The target is bacterial adenylate kinase.

Target sequence: MSYRYLFLGPPGAGKGTQADLIALEIGVPHISTGAMLREQVARDTELGRTVKAMMASGNLVPDDLVVAMLADRLEREDAVPGFILDGFPRTRPQAVALDALLGEDGLDQVVSLVVPEEEIVRRITGRRSCAEGHVYHVTDRPPKVEGICDVDGLPLFQRSDDTEEVVRNRLAVYRLKTAPLIEYYADILVEVDGVGTVDDIRNRIIEVL

Starting binder sequence: DEYDALFEALLEAFAEVAENLRRRNPNFNEESYDELKDSFLEFLANILGDDDEDYKFIREFRRKLESPELKRKFLQ

The two are predicted to dock like this:
């Protein structure tokens, strides 16, 4: 009766968007380790001060830190019915650490979004932004006037991290470090086609949970 | 914002560790600096998510640590 889920997928697959939508629909928190770190530091919590001290001592052991933050987060009442994890684990050692934290019951299911690499490359390399951060896509969500932001009239540009070289490197890292978790979690993993509208993909995920 | 808070906290932590290493090791050099930089970048790669804003953050932090201004502070 628990909803202990992990979402996997390559960069640009829309994993975070789907995690938000599904978490809202089933009434559990979407937990992202990056967001937890940022919150702890920004709010200057006791755990956040511990994190700052660890960083300042040069004792950078991210798996121990993530486990501590996650343990704290999972004690909150909203996480008792379950949760959706996103962004951790991303490696086999991290998966082992998560299993140790969750104990005997562990995760209930892993949802792996499947998107062809060429589609990821197309999605990210087609993005265009203005200096104020408004985002477009040359084919999927084009501006009214080519090269010009609809909101502020500023020029649109491709961010340096959206180039094909950068995107393909991110995909290579994912293939090397994270894609092996598909095998690690094989007994509880389901692959979901990540190509389509946001609503189509959400419905596919709901159908298999 | 929370990214700005994290950036400043990481930069402060980096500076504190670098100064401590420089004080304790008179042979502190560019290789020492680069090893510390790589440690912090590896930490971020392992703890932040893999979305675009996290990648942008890591790249901007790398750029700051590689800046001549910051390097001169510890390698003079």
């Amino acid at each position: 009766m628990s909803y202990r889920y992990l979402f996997l997928g390559p960069p640009g697959a829309g994993k975070g968007t789907q995690a938000d939508l599904i978490a809202l629909e089933i009434g559990v928190p979407h937990i992202s380790t990056g967001a937890m770190l940022r919150e702890q530091v920004a709010r200057d919590t006791e755990l956040g001060r511990t994190v700052k001290a660890m960083m300042a001592s040069g004792n950078l052991v991210p798996d121990d830190l993530v486990v501590a933050m996650l343990a704290d987060r999972l004690e909150r009442e909203d996480a008792v019915p379950g949760f959706i994890l996103d962004g951790f684990p991303r490696t086999r050692p991290q998966a082992v650490a998560l299993d140790a934290l969750l104990g005997e019951d562990g995760l209930d299911q892993v949802v792996s979004l499947v998107v062809p690499e060429e589609e990821i490359v197309r999605r990210i390399t087609g993005r265009r932004s203005c200096a104020e951060g408004h985002v477009y896509h040359v084919t999927d969500r084009p501006p009214k006037v080519e090269g010009i932001c609809d909101v502020d009239g500023l020029p649109l540009f491709q961010r340096s991290d959206d180039t094909e070289e950068v995107v393909r490197n991110r995909l290579a890292v994912y293939r090397l470090k994270t894609a092996p978790l598909i095998e690690y979690y094989a007994d509880i993993l389901v692959e979901v086609d990540g190509v389509g509208t946001v609503d189509d993909i959400r419905n596919r995920i709901i159908e298999v949970l | 914002d929370e990214y700005d808070a994290l950036f400043e906290a990481l930069l402060e932590a980096f500076a504190e560790v670098a100064e401590n290493l420089r004080r304790r090791n008179p042979n502190f050099n560019e290789e020492s600096y680069d090893e510390l930089k790589d440690s912090f970048l590896e930490f971020l790669a392992n703890i932040l998510g893999d979305d675009d804003e996290d990648y942008k953050f890591i790249r901007e932090f790398r750029r700051k640590l590689e800046s001549p201004e910051l390097k001169r502070k510890f390698l003079q």

All structures and binding outcomes described here are computed predictions, not experimental measurements.

## Design 1: positions 17, 47 and 50

This variant of the starting binder changes valine 17 to glutamate, isoleucine 47 to alanine and aspartate 50 to glutamate. It is predicted to be the weaker binder, and the starting sequence remains the baseline.

In the baseline, Val17 in binder helix 1 rests on target Ala56, and Ile47 in helix 2 lies against target Leu37, Leu65, Val66 and Met69. Binder Asp50, in the following loop, forms a salt bridge with target Lys15. The variant cannot be placed reliably, so its contacts are unknown. Shrinking residue 47 plausibly costs hydrophobic burial, but the mutations cannot be judged separately.

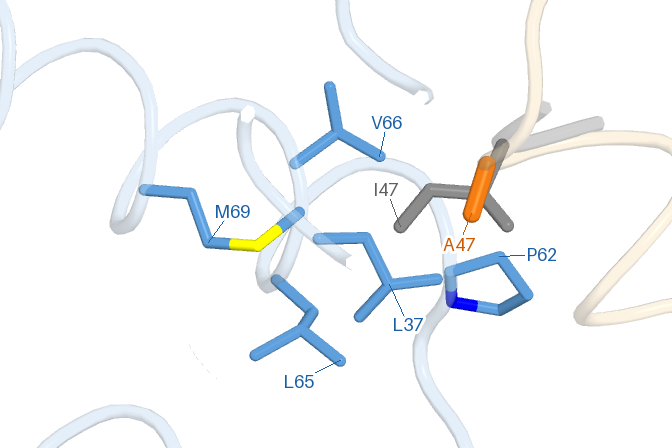
Isoleucine 47 to alanine near target Leu37, Pro62, Leu65, Val66 and Met69, with the old side chain gray, the new one orange and target residues blue. Only one of the repeated predictions is pictured each time, with dashes for its possible hydrogen bonds; the text follows the consensus of the predictions, so the two can differ.

## Design 2: position 3

The mutation is tyrosine 3 to tryptophan. Predicted affinity improves, and this design becomes the baseline.

Tyr3, in binder helix 1, both lies against target Arg38 and hydrogen-bonds to it. Trp3 keeps only the packing, and binder Asp54 also loses its salt bridge to that arginine. The gain despite these losses suggests that the broader indole ring is a better surface for arginine, as expected of a cation–π partner.

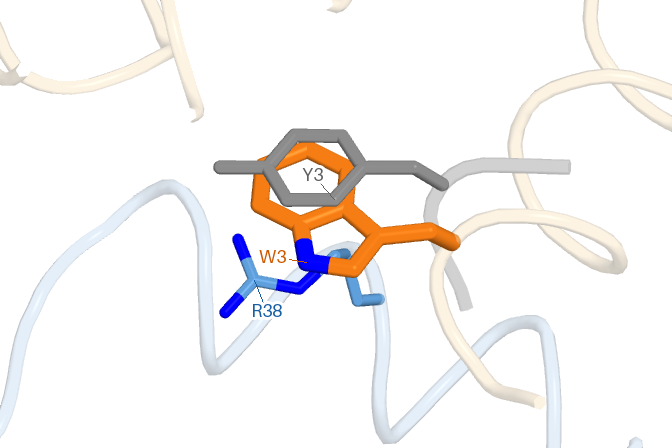
Tyrosine 3 to tryptophan beside target Arg38.

## Design 3: position 17

After mutation of valine 17 to glutamine, the target is expected to be bound about as well as by the baseline, which is retained.

Both side chains contact target Ala56 and Gly58. Gln17 adds a hydrogen bond to the backbone of target Met55, while binder Phe40 loses contact with target Leu60. The site evidently tolerates a neutral polar residue, though the new bond may only repay the cost of shedding water.

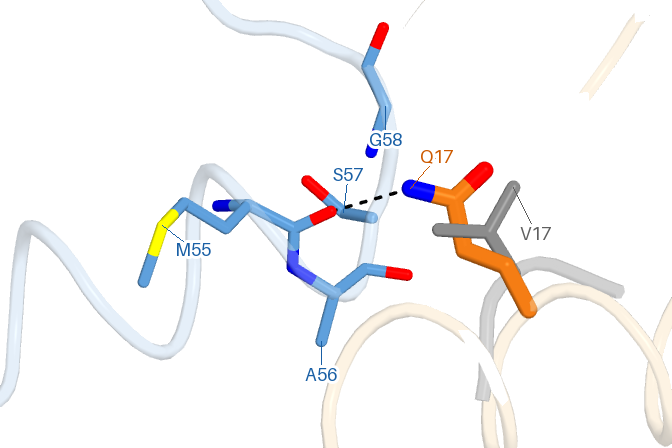
Valine 17 to glutamine beside target Met55, Ala56, Ser57 and Gly58.

## Design 4: positions 9, 17 and 56

With mutation of alanine 9 to phenylalanine, valine 17 to leucine and lysine 56 to histidine, the binder is predicted to bind more strongly. All three are carried into the new baseline.

In binder helix 1, Ala9 reaches only target Lys52, whereas Phe9 spreads over target Val41, Gly48, Lys52 and Met55. Leu17 keeps the partners of valine. In helix 3, Lys56 only grazes target Asp161, but His56 hydrogen-bonds to it and lies against both it and target Arg159. Salt bridges also appear from binder Glu2 and Glu12 to target Arg38 and Lys52, respectively. Added nonpolar burial and a better fit to the loop may both help, but neither is tested alone.

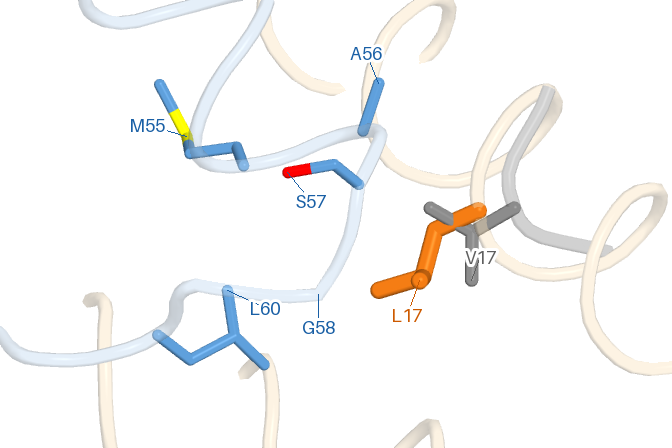
Valine 17 to leucine beside target Met55, Ala56, Ser57, Gly58 and Leu60.

## Design 5: position 47

If isoleucine 47 to leucine is introduced, the target is predicted to find an essentially unchanged partner. The baseline keeps isoleucine.

Here Ile47 contacts target Pro62 and Val66, and its backbone hydrogen-bonds to target Thr33. Leu47 gives up Val66 and the hydrogen bond, keeps Pro62 and picks up target Leu37 and Leu65. This hydrophobic patch appears to accept either branching pattern.

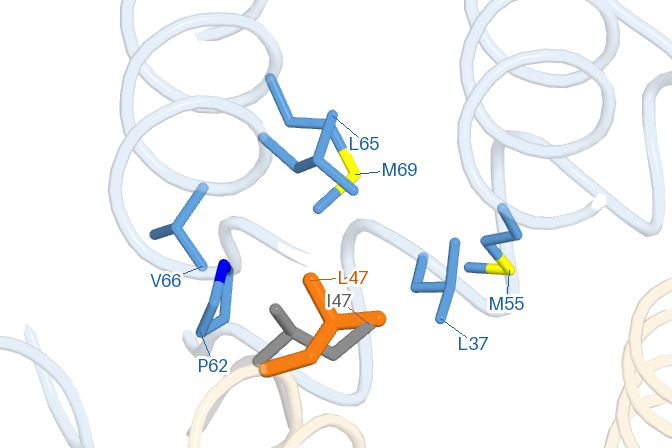
Isoleucine 47 to leucine among target Leu37, Met55, Pro62, Leu65, Val66 and Met69.

## Design 6: position 13

The alanine 13 to leucine variant is built from the baseline. It is modelled as a much weaker binder and is discarded.

Ala13, in binder helix 1, sits against target Met55. Leu13 instead contacts target Val51 and Lys52, and binder Phe9 and Leu10 both lose Met55. The larger side chain probably does not fit where the helices meet, and so disturbs its neighbors' packing.

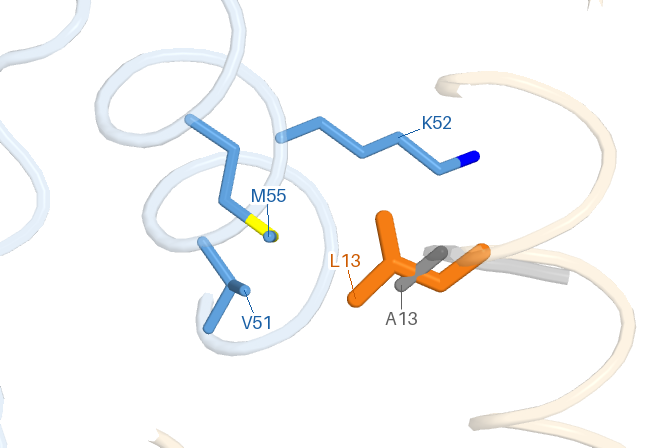
Alanine 13 to leucine near target Val51, Lys52 and Met55.

## Design 7: positions 45 and 59

The mutations are alanine 45 to glutamate and arginine 59 to glutamine. Computed affinity is roughly maintained, and neither is adopted.

Residue 45, in binder helix 2, hydrogen-bonds to target Arg90 through its backbone in both designs, and glutamate adds no salt bridge. In helix 3, Arg59 rests on target Asp161, which Gln59 only brushes. Neither side chain seems important, although opposing effects could cancel.

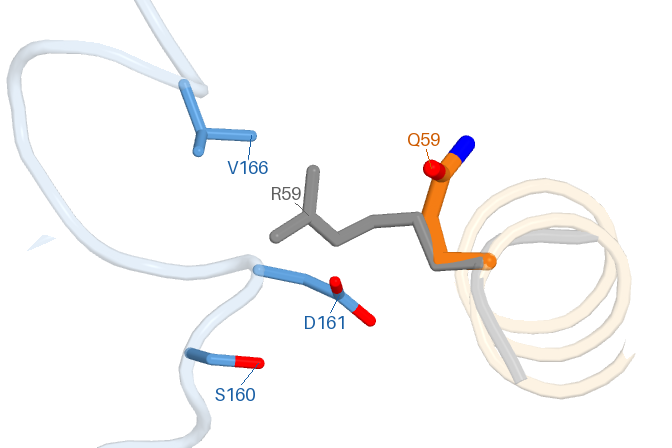
Arginine 59 to glutamine near target Ser160, Asp161 and Val166.

## Design 8: positions 39 and 45

Following serine 39 to arginine and alanine 45 to proline, the target is predicted to be bound better than by the baseline. Both mutations are carried forward.

Ser39, in binder helix 2, scarcely reaches target Leu60, whereas Arg39 lies against it, perhaps using its long aliphatic stem. Pro45 preserves the backbone hydrogen bond to target Arg90 and may stiffen the end of the helix. Backbone hydrogen bonds from binder Ile47 to target Thr33 and from binder Asp50 to target Arg170 are lost. The gain cannot be assigned to either mutation alone.

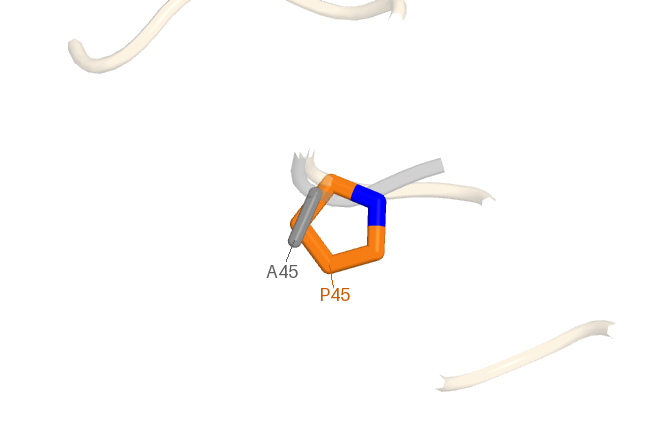
Alanine 45 to proline, with no target residue close enough to be drawn.

## Design 9: position 59

With arginine 59 to phenylalanine, the binder is expected to bind about as strongly as before. The baseline is unchanged.

Phe59 retains the contact with target Asp161 and adds target Ser160. Arginine forms no salt bridge here in the baseline, which may explain why its charge is dispensable, and this polar loop offers a ring little hydrophobic surface.

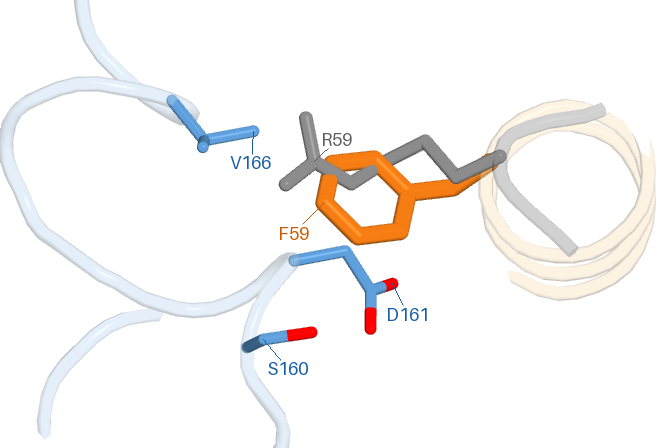
Arginine 59 to phenylalanine near target Ser160, Asp161 and Val166.

## Design 10: positions 3 and 9

If tryptophan 3 to tyrosine and phenylalanine 9 to alanine restore the starting residues, the target is predicted to find a far looser partner. Both reversions are rejected.

Tyr3 regains its hydrogen bond to target Arg38, but Ala9 touches only target Lys52, giving up Val41, Gly48 and Met55. Binder Glu2 also loses its salt bridge to target Arg38. Small gains in packing along helix 1 do not compensate. The result supports the large aromatic pair, though only position 3 has been tested alone.

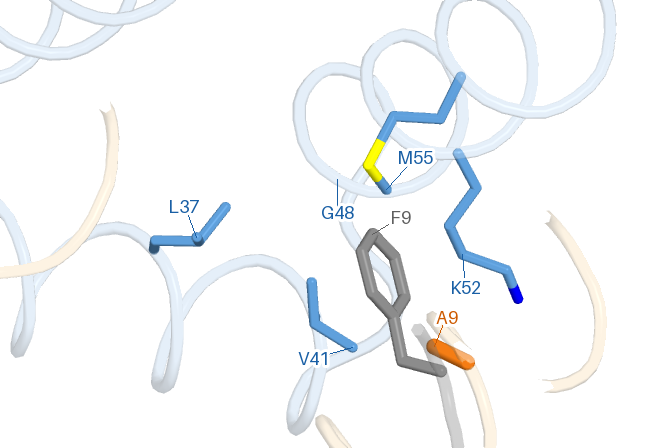
Phenylalanine 9 to alanine near target Leu37, Val41, Gly48, Lys52 and Met55.

## Design 11: positions 3, 53 and 56

This variant changes tryptophan 3 to alanine, glutamate 53 to tryptophan and histidine 56 to valine. It is predicted to be much the weaker binder, so the baseline stands.

Ala3 no longer holds target Arg38. In binder helix 3, Trp53 forfeits the salt bridge from Glu53 to target Arg159 and merely grazes Arg38. Val56 loses the histidine's contacts with target Arg159 and Asp161. Helices 1 and 3 thus lose support together, and their shares of the decline are unresolved.

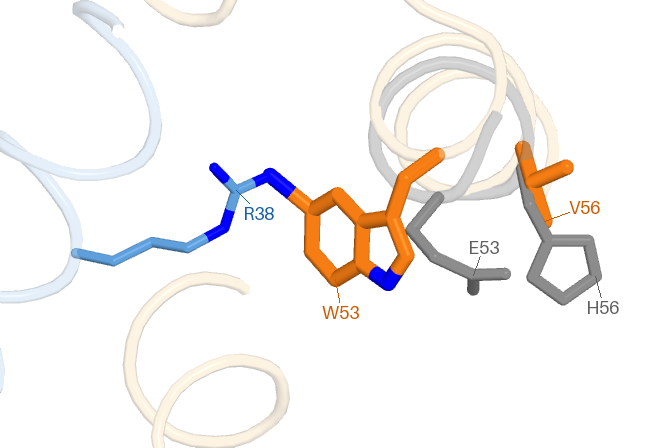
Histidine 56 to valine and glutamate 53 to tryptophan with target Arg38, the old binder being overlaid on the new pose.

## Design 12: position 59

The mutation is arginine 59 to lysine. Modelled affinity holds about steady, and arginine is kept.

Lys59 trades the packing against target Asp161 for glancing contact with target Ser160, Asp161 and Val166. It keeps the positive charge but forms no salt bridge, consistent with a peripheral position.

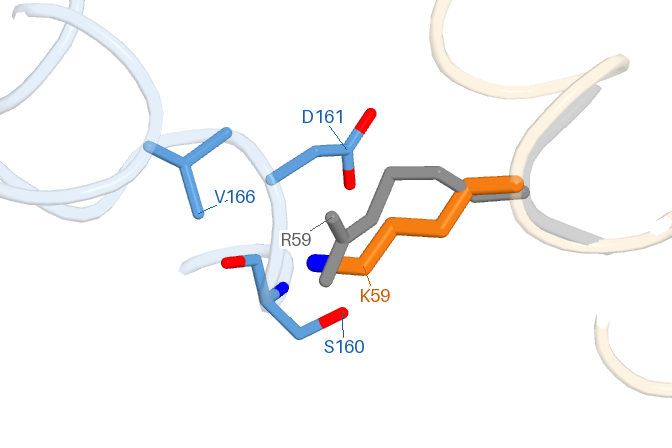
Arginine 59 to lysine near target Ser160, Asp161 and Val166.

## Design 13: position 12

Following glutamate 12 to aspartate, the target is predicted to be bound about as well as by the baseline. The mutation is not retained.

Both acids, on binder helix 1, form a salt bridge with target Lys52, and Asp12 also rests against it. The flexible lysine can presumably adjust to the shorter side chain.

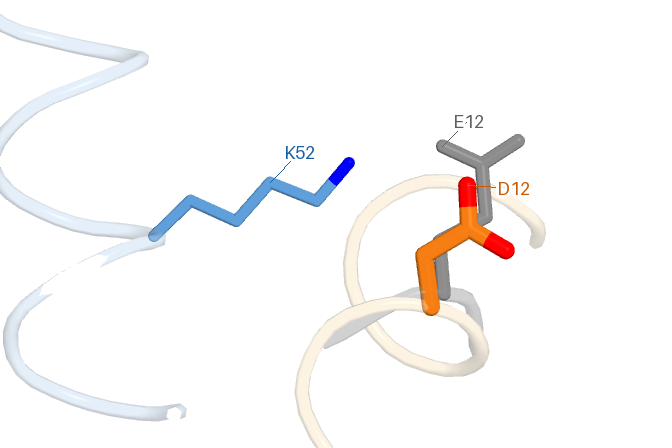
Glutamate 12 to aspartate beside target Lys52.

## Design 14: position 52

With aspartate 52 to lysine, the binder is computed to bind far more weakly. The baseline keeps aspartate.

Asp52, in binder helix 3, forms salt bridges with target Arg127 and Arg170, whereas Lys52 finds no lasting partner. Charge reversal probably replaces attraction with repulsion. The disturbance spreads, with binder Phe9 losing target Met55 and binder Arg39 and Phe40 losing target Leu60. As a single mutation, this is direct evidence for the importance of the position.

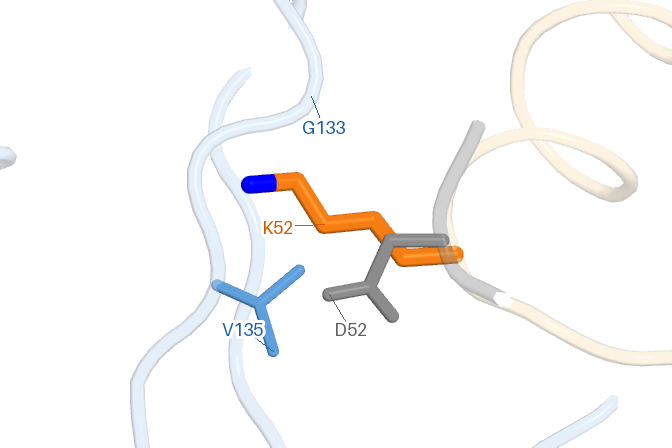
Aspartate 52 to lysine with target Gly133 and Val135, the old binder being overlaid on the new pose.

## Design 15: positions 9 and 55

If phenylalanine 9 to aspartate and tyrosine 55 to glutamate are introduced, the target is expected to find a much looser partner. Neither is kept.

In the baseline, Phe9 covers a largely nonpolar patch that includes target Val41 and Met55, while Tyr55 in helix 3 lies on target Asp161, Val166 and Arg170. No trustworthy arrangement emerges for the variant. Replacing both rings with acids likely removes packing and introduces charges that are costly to bury.

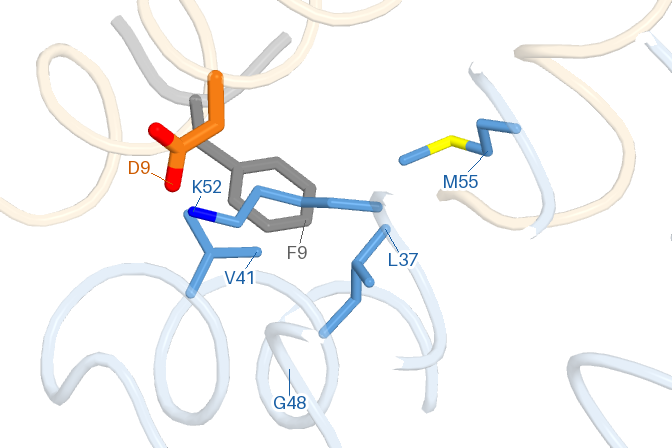
Phenylalanine 9 to aspartate near target Leu37, Val41, Gly48, Lys52 and Met55.

## Design 16: positions 47 and 48

This variant changes isoleucine 47 to glutamate and leucine 48 to glutamine. It is predicted to be a far weaker binder and is set aside.

Ile47 nestles among target Leu37, Pro62, Leu65 and Val66, but Glu47 makes no stable contact. The backbone of binder loop residue Leu48 hydrogen-bonds to target Thr33 and Arg90, whereas Gln48 only rests on Arg90. The binder shifts, and its Phe9 loses target Gly48 and Met55. Excluding a charge from the hydrophobic patch is a plausible cause, but residue 48 may contribute too.

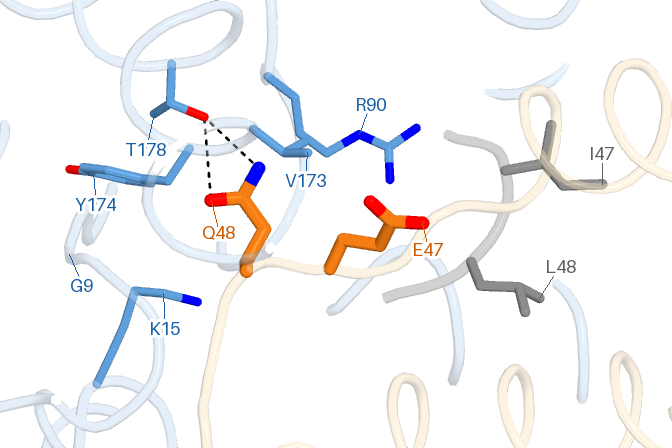
Leucine 48 to glutamine and isoleucine 47 to glutamate with target Gly9, Lys15, Arg90, Val173, Tyr174 and Thr178, the old binder being overlaid on the new pose.

## Design 17: position 59

Arginine 59 to glutamine is now made alone. Predicted affinity is about the same, and the baseline stays.

As in design 7, Gln59 has only slight contact with target Asp161. With no accompanying mutation to mask a loss, the arginine's packing appears to contribute little.

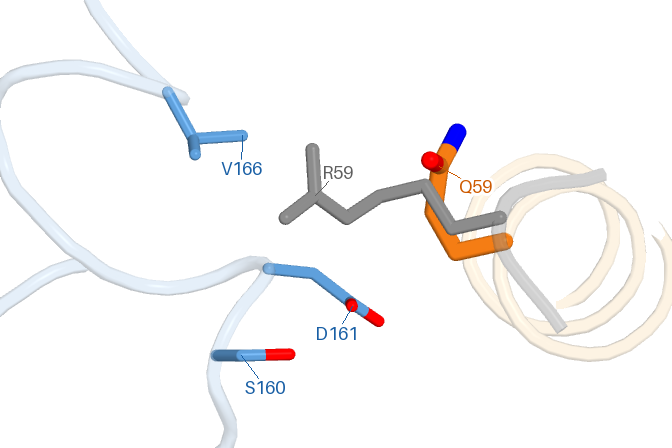
Arginine 59 to glutamine near target Ser160, Asp161 and Val166.

## Design 18: position 59

Following arginine 59 to histidine, the target is expected to be bound about as well as by the baseline, which is retained.

His59 keeps the contact with target Asp161 and adds a hydrogen bond to target Ser160. The bond brings no evident benefit, perhaps because water serves this loop equally well.

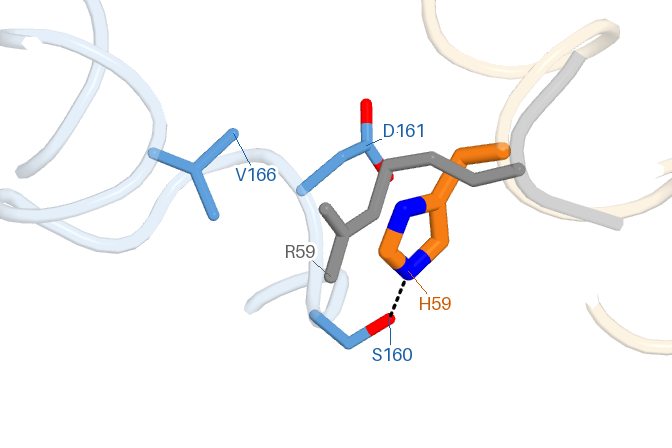
Arginine 59 to histidine near target Ser160, Asp161 and Val166.

## The final binder

Design 8 is the best overall, with a confidently modelled interface and much stronger predicted binding than the starting binder. It carries tyrosine 3 to tryptophan, alanine 9 to phenylalanine, valine 17 to leucine, serine 39 to arginine, alanine 45 to proline and lysine 56 to histidine.

Final binder sequence: DEWDALFEFLLEAFAELAENLRRRNPNFNEESYDELKDRFLEFLPNILGDDDEDYHFIREFRRKLESPELKRKFLQ

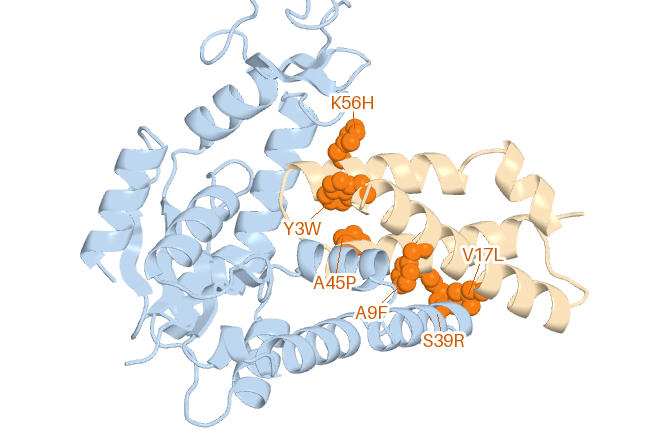
The whole final complex, with the target pale blue, the binder pale orange and side chains that differ from the start as orange spheres.

## What the predictions favor

On binder helix 1, the predictions favor tryptophan at position 3 against target Arg38, phenylalanine at 9 over target Val41 and Met55, and a small residue at 13. On helix 2, they favor isoleucine or leucine at 47 in the hydrophobic patch around target Leu37, Pro62 and Leu65. Binder Phe40 and Phe43 extend this packing to target Met55 and Leu60, though neither was mutated.

On helix 3, they favor aspartate at 52 between target Arg127 and Arg170. Binder Glu53, Tyr55 and His56 complement the target surface around Arg159 and Asp161, but the evidence for them comes from combined mutations, as it does for Phe9, Leu17, Arg39 and Pro45. Binder position 12 accepts either acid, and position 59 tolerates every replacement tried.

The clearest changes to avoid are added bulk at binder position 13 and a positive charge at 52. The combined mutations also argue against small or acidic residues at 9 and 47. Across these designs, preserving hydrophobic packing and the acid between the target's arginines appears to matter more than adding peripheral hydrogen bonds.